Target, a single-stranded DNA-binding protein from Sphaerimonospora: MHRNEVVLVGRLSMEPVHRDLPSGNVLTQWRLAVRRPAGHPGCQRSDAVECATFDDSVRDMLDGWRLDDVVEVEGALRRRWWRGGNRYEVEVSTARRVEEE

Starting design, an 81-residue minibinder: SNGDKVYTYGDNLTIVVKEDGDVVIFLKLESEGEIEPASQEFPPSEIKRQILEAEVSLMEARNEEERAVFRELIQLLKALQ

The site centres on the target's loop residues Trp81 and Trp82, which meet the binder's strands at Ile25, Leu27, Leu29, Ala38 and Gln40 and its helices at Gln50, Ser57 and Phe70. The binder's first helix also covers target Phe54 and a patch around Leu21, Pro22 and Ser23. Charges border these surfaces: the target's Arg19, Arg78, Arg80, Arg83 and Glu91. All structures and binding outcomes here are model predictions, and experiments might show otherwise.

## Design 1: positions 49 and 55

Carrying p.Arg49Val and p.Glu55Lys, the binder is predicted to be far weaker than the starting design. On the first helix, Arg49 originally forms a salt bridge with target Glu91, and Glu55 hydrogen-bonds to target Ser23. The new design cannot be placed reliably, so lost charge pairing is only a possible explanation.

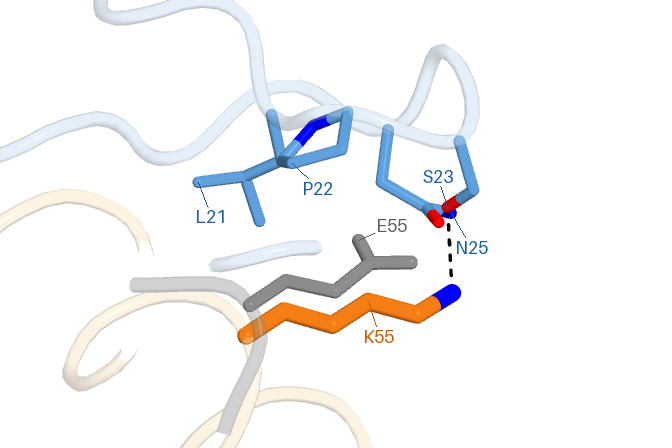
Position 55 in p.Glu55Lys, with the old side chain gray, the new one orange and target Leu21, Pro22, Ser23 and Asn25 blue. Dashes in these pictures mark polar contacts in a single prediction; only those that persist from model to model count as bonds in the text.

## Design 2: positions 25, 53 and 59

Modelling p.Ile25Leu, p.Glu53Ala and p.Met59Glu suggests poorer binding than the starting design offers. Beforehand, Ile25 rests against target Trp81, Glu53 grazes Phe54, and Met59 lies on Arg19 and Leu21. Glutamate may suit that partly nonpolar patch less well than methionine, but no dependable structure emerges to support this.

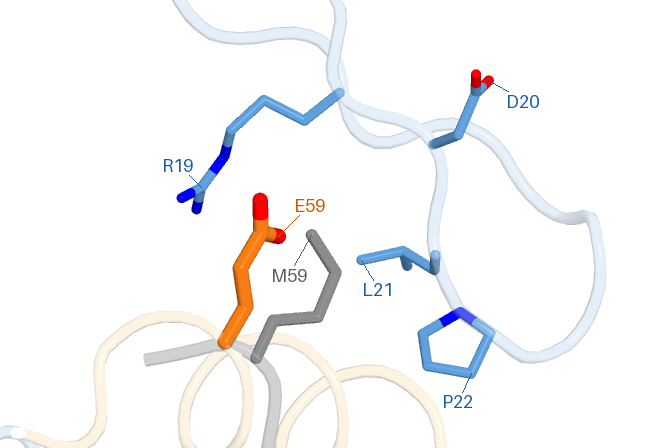
The p.Met59Glu substitution beside target Arg19, Asp20, Leu21 and Pro22.

## Design 3: positions 40, 52 and 66

Consider p.Gln40Ile, p.Leu52Thr and p.Glu66Gln, which together worsen predicted binding. The original residues provide, respectively, a hydrogen bond to target Trp81, contact with Asn25 and Phe54, and a salt bridge to Arg83. The new arrangement is uncertain, though isoleucine's side chain cannot hydrogen-bond and glutamine lacks a charge. The starting design stays.

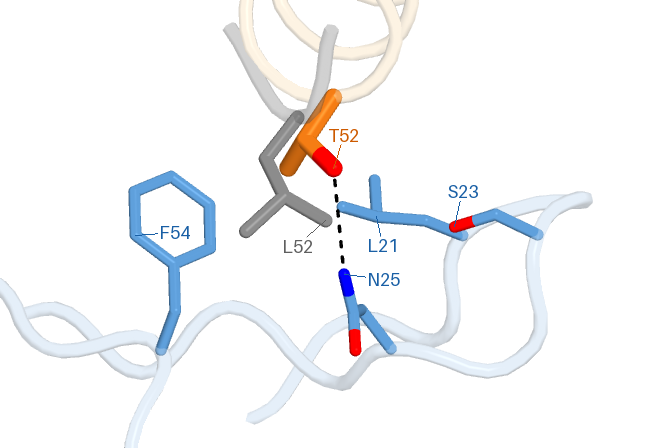
The p.Leu52Thr substitution near target Asn25 and Phe54.

## Design 4: positions 53 and 57

With p.Glu53Gln and p.Ser57Tyr, the binder is predicted to be far stronger than the starting design. Ser57, on the first helix, reaches only target Trp82. Tyr57 lies against Arg80, Trp81 and Trp82 and hydrogen-bonds to the backbone of both tryptophans, while position 53 remains marginal. Elsewhere, binder Leu73 gains contact with target Trp81, and binder Gln40 loses its hydrogen bond there.

A broad ring with a polar tip plausibly suits this loop, although the substitutions are not tested apart. Both carry forward in the best design so far.

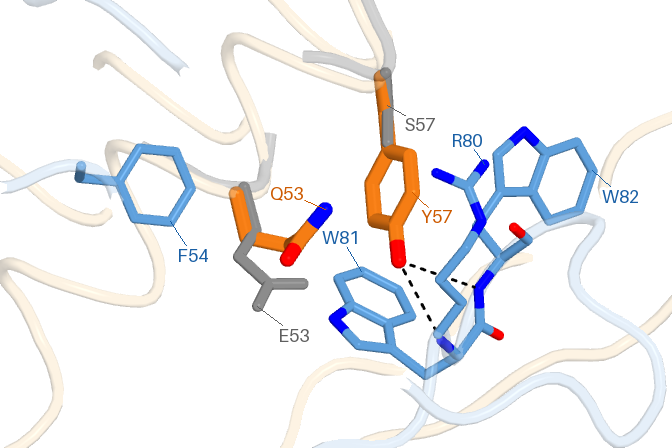
The p.Ser57Tyr and p.Glu53Gln substitutions with target Phe54, Arg80, Trp81 and Trp82.

## Design 5: positions 53 and 59

Evaluating p.Gln53Met and p.Met59Ile gives better predicted binding than the best design so far. Met53 settles against target Phe54, which glutamine only brushes. Ile59 keeps contact with target Arg19 and trades Leu21 for Pro22. Closer nonpolar packing along the helix may account for the gain, and both substitutions are kept.

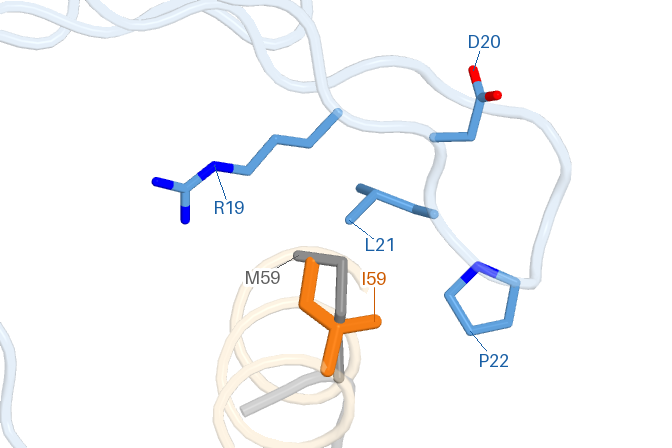
The p.Met59Ile substitution beside target Arg19, Leu21 and Pro22.

## Design 6: positions 40 and 53

Take p.Gln40Glu and p.Met53Gln, which leave predicted binding about the same. Position 40 still touches target Trp81. Gln53 gives up the close contact with target Phe54, while binder Tyr57 regains a hydrogen bond to the target's Trp82 backbone that design 5 lacks. These changes may offset each other. Design 5 remains the best design so far.

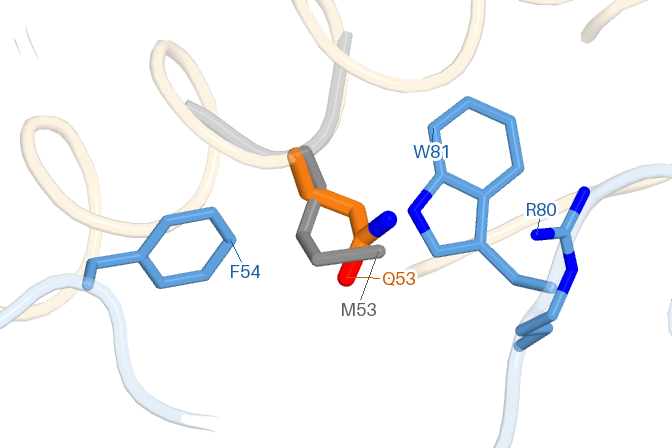
The p.Met53Gln substitution near target Phe54, Arg80 and Trp81.

## Design 7: positions 62 and 70

Carrying p.Arg62Trp and p.Phe70Arg, the binder is expected to be far weaker than design 5. Trp62, in a loop, keeps contact with target Arg83 and removes a like-charge pairing. However, Arg70 loses phenylalanine's hold on target Trp82, and binder Ile25 and Leu27 lose their tryptophan contacts. Disrupting this nonpolar cluster probably outweighs any electrostatic relief.

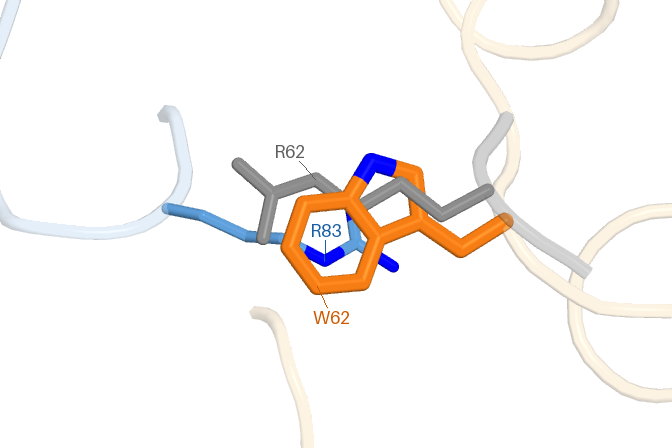
The p.Arg62Trp substitution next to target Arg83.

## Design 8: positions 49 and 52

Modelling p.Arg49Phe and p.Leu52Phe suggests much poorer binding than design 5. Phe49 touches target Phe54, Arg78 and Glu91 but cannot keep arginine's salt bridge to Glu91. Phe52 meets target Asn25 and Phe54, as leucine does. The missing bridge or crowding by the added rings could be responsible.

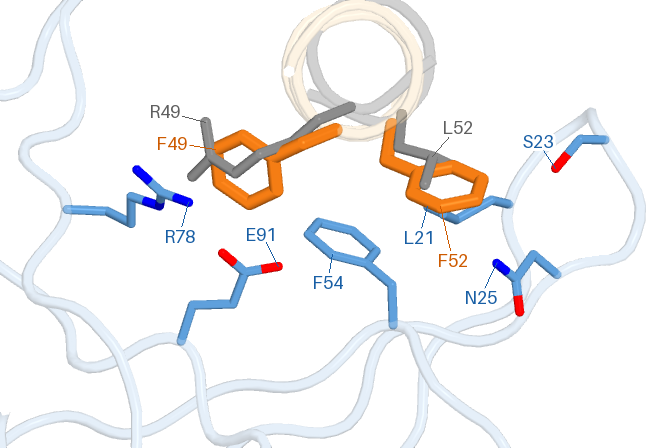
The p.Arg49Phe and p.Leu52Phe substitutions among target Asn25, Phe54, Arg78 and Glu91.

## Design 9: positions 46 and 70

Consider p.Glu46Arg and p.Phe70Tyr, which greatly worsen predicted binding relative to design 5. Reversing the charge at 46 removes a salt bridge to target Arg78, and Tyr70 fails to stay against target Trp82. Binder Leu29 also leaves Trp82, and binder Gln50 loses its hydrogen bond to target Trp81. Charge repulsion and a hydroxyl in nonpolar surroundings are both plausible causes.

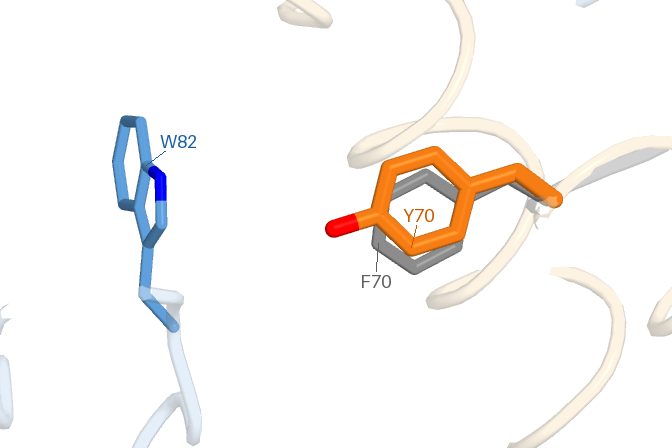
The p.Phe70Tyr substitution with target Trp82.

## Design 10: positions 39, 40 and 57

With p.Ser39Gly, p.Gln40Glu and p.Tyr57Val, the binder is predicted to be far weaker than design 5. Val57 touches only target Trp82, giving up tyrosine's reach to Arg80 and Trp81 and its backbone hydrogen bond. Gly39 loses a faint contact with target Trp81 and may loosen its strand, while binder Leu27 leaves Trp82. A new salt bridge from Glu40 to target Arg79 and contact from binder Phe70 to Trp81 apparently cannot compensate.

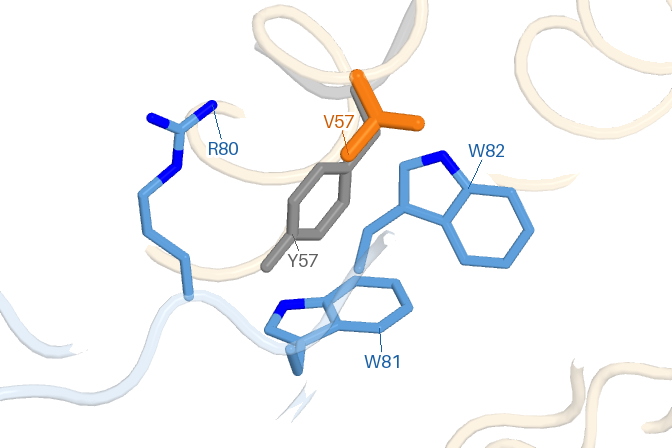
The p.Tyr57Val substitution beside target Arg80, Trp81 and Trp82.

## Design 11: positions 52 and 60

The prediction for p.Leu52Arg and p.Glu60Arg is much poorer binding than design 5. There, Leu52 covers target Asn25 and Phe54, and Glu60 bridges target Arg19 and Arg80. Arginine at 60 would likely repel those partners, but the altered complex is too uncertain to show it.

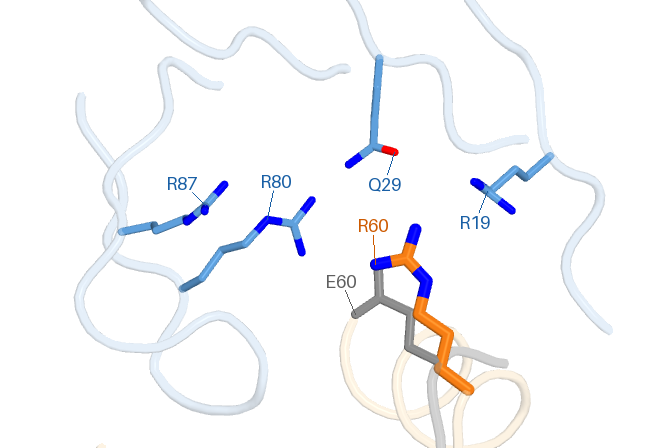
The p.Glu60Arg substitution with target Arg19, Gln29, Arg80 and Arg87.

## Design 12: positions 55, 57 and 60

Take p.Glu55Arg, p.Tyr57Ile and p.Glu60Ser, which sharply worsen computed binding relative to design 5. They replace residues that hydrogen-bond to target Ser23 and Trp81 and pair with Arg19 and Arg80. No reliable placement results. Losing the aromatic ring and making the helix more positive could each hurt at this arginine-rich site.

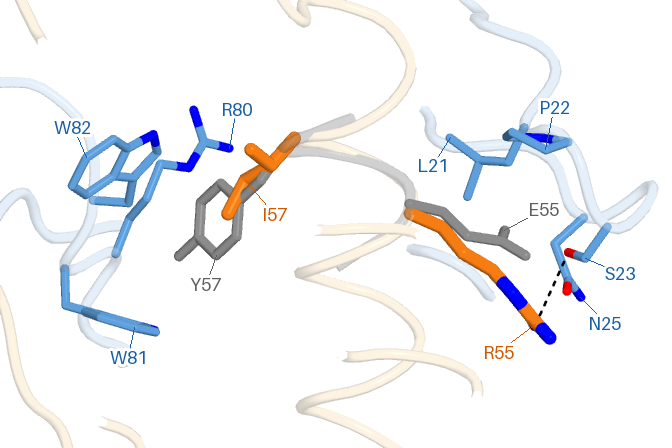
The p.Glu55Arg and p.Tyr57Ile substitutions near target Pro22, Ser23, Arg80, Trp81 and Trp82.

## Design 13: positions 38 and 70

Carrying p.Ala38Leu and p.Phe70Arg, the binder is modelled as far weaker than design 5. Strand position 38 shifts from target Trp82 to Trp81, and Arg70 again finds no stable partner. Binder Ile25 and Leu27 lose Trp81, and binder Leu29 loses Trp82. The resemblance to design 7 points toward Arg70, though leucine's bulk may contribute.

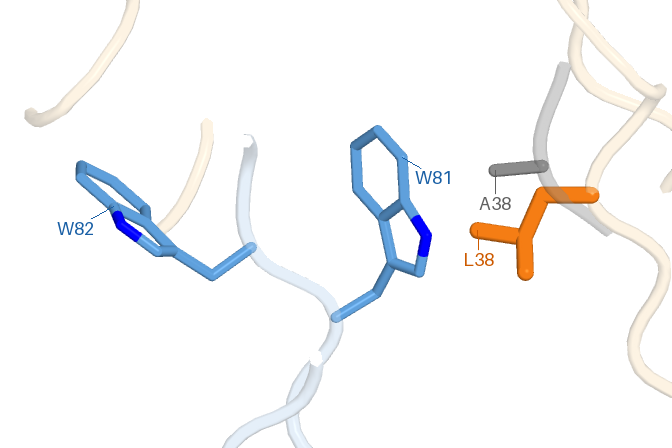
The p.Ala38Leu substitution beside target Trp81 and Trp82.

## Design 14: positions 49, 55 and 70

Modelling p.Arg49Lys, p.Glu55Gln and p.Phe70Asn suggests much poorer binding than design 5. Direct contacts explain little: Lys49 still bridges target Glu91, Gln55 still hydrogen-bonds to Ser23, and Asn70 still touches Trp82. Elsewhere, binder Gln50 and Tyr57 lose their hold on target Trp81, while binder Ser39, Gln40 and Glu60 gain hydrogen bonds. The target loop may be seated less favorably.

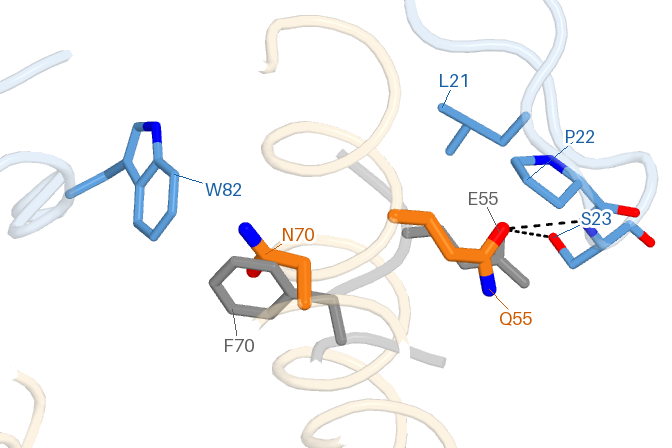
The p.Glu55Gln and p.Phe70Asn substitutions with target Leu21, Pro22, Ser23 and Trp82.

## Design 15: positions 25, 38 and 60

Consider p.Ile25Glu, p.Ala38Met and p.Glu60Trp, which greatly worsen predicted binding relative to design 5. They put a charge where isoleucine meets target Trp81, add bulk beside Trp82, and remove the acidic partner of target Arg19 and Arg80. Any of these could matter, and there is no trustworthy structure to distinguish them.

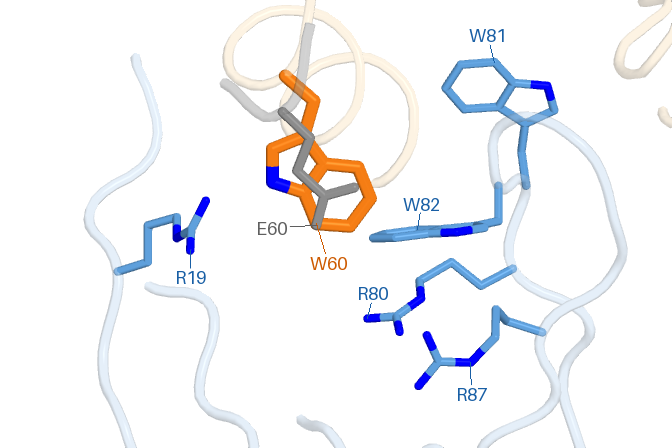
The p.Glu60Trp substitution near target Arg19, Arg80, Trp81 and Trp82.

## Design 16: positions 27, 31 and 40

With p.Leu27Val, p.Ser31Thr and p.Gln40Glu, the binder is predicted to be stronger than design 5. On the strands, Val27 retains both target tryptophans and Glu40 retains Trp81. Thr31 hydrogen-bonds to target Arg83, which serine scarcely reaches. Binder Glu36 gains a salt bridge to Arg83, and binder Glu66 now touches and hydrogen-bonds to target Trp82. Valine and threonine favor strands and may steady this surface, but no substitution can be credited alone. All three are kept.

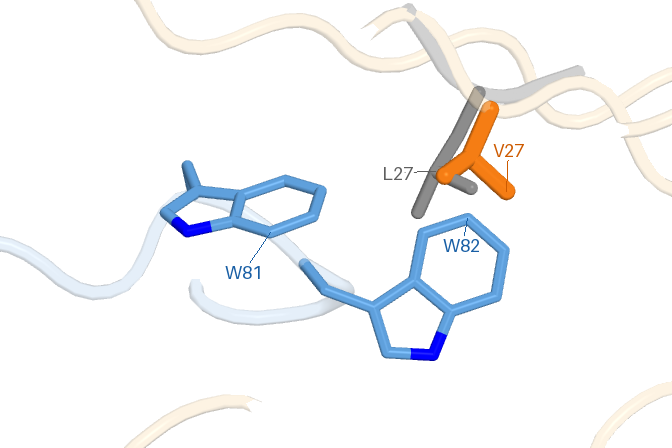
The p.Leu27Val substitution beside target Trp81 and Trp82.

## What the target wants

Design 16 is the best overall, with far better predicted binding than the start and a confidently modelled interface. It carries p.Leu27Val, p.Ser31Thr, p.Gln40Glu, p.Glu53Met, p.Ser57Tyr and p.Met59Ile.

Final sequence: SNGDKVYTYGDNLTIVVKEDGDVVIFVKLETEGEIEPASEEFPPSEIKRQILMAEVYLIEARNEEERAVFRELIQLLKALQ

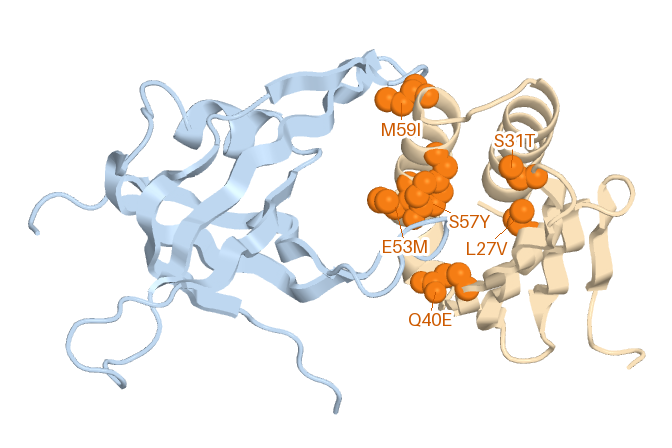
The final complex, with the target pale blue, the binder pale orange and side chains that differ from the start as orange spheres.

The predictions favor enclosing target Trp81 and Trp82 with aromatic Tyr57 and Phe70, aliphatic side chains at 25, 27, 29 and 73, and small Ala38. Along the first helix, they favor medium-sized nonpolar residues at 52, 53 and 56 against target Phe54, and at 59 near Pro22. Around this core, binder Glu60 pairs with target Arg19 and Arg80, Glu46 with Arg78, Glu36 and Glu66 with Arg83, and Arg49 with Glu91. Binder Thr31, Gln50 and Glu55 supply hydrogen bonds.

Because substitutions come in groups, rules for single positions remain inferences. The predictions disfavor designs that replace Phe70 or Glu60, shrink Tyr57, enlarge Ala38, or put positive charge at 46, 52, 55 or 60. Extra aromatic bulk at the expense of a salt bridge also fares badly, so the favored binder keeps both the close fit around the tryptophans and the charge pairs beside it.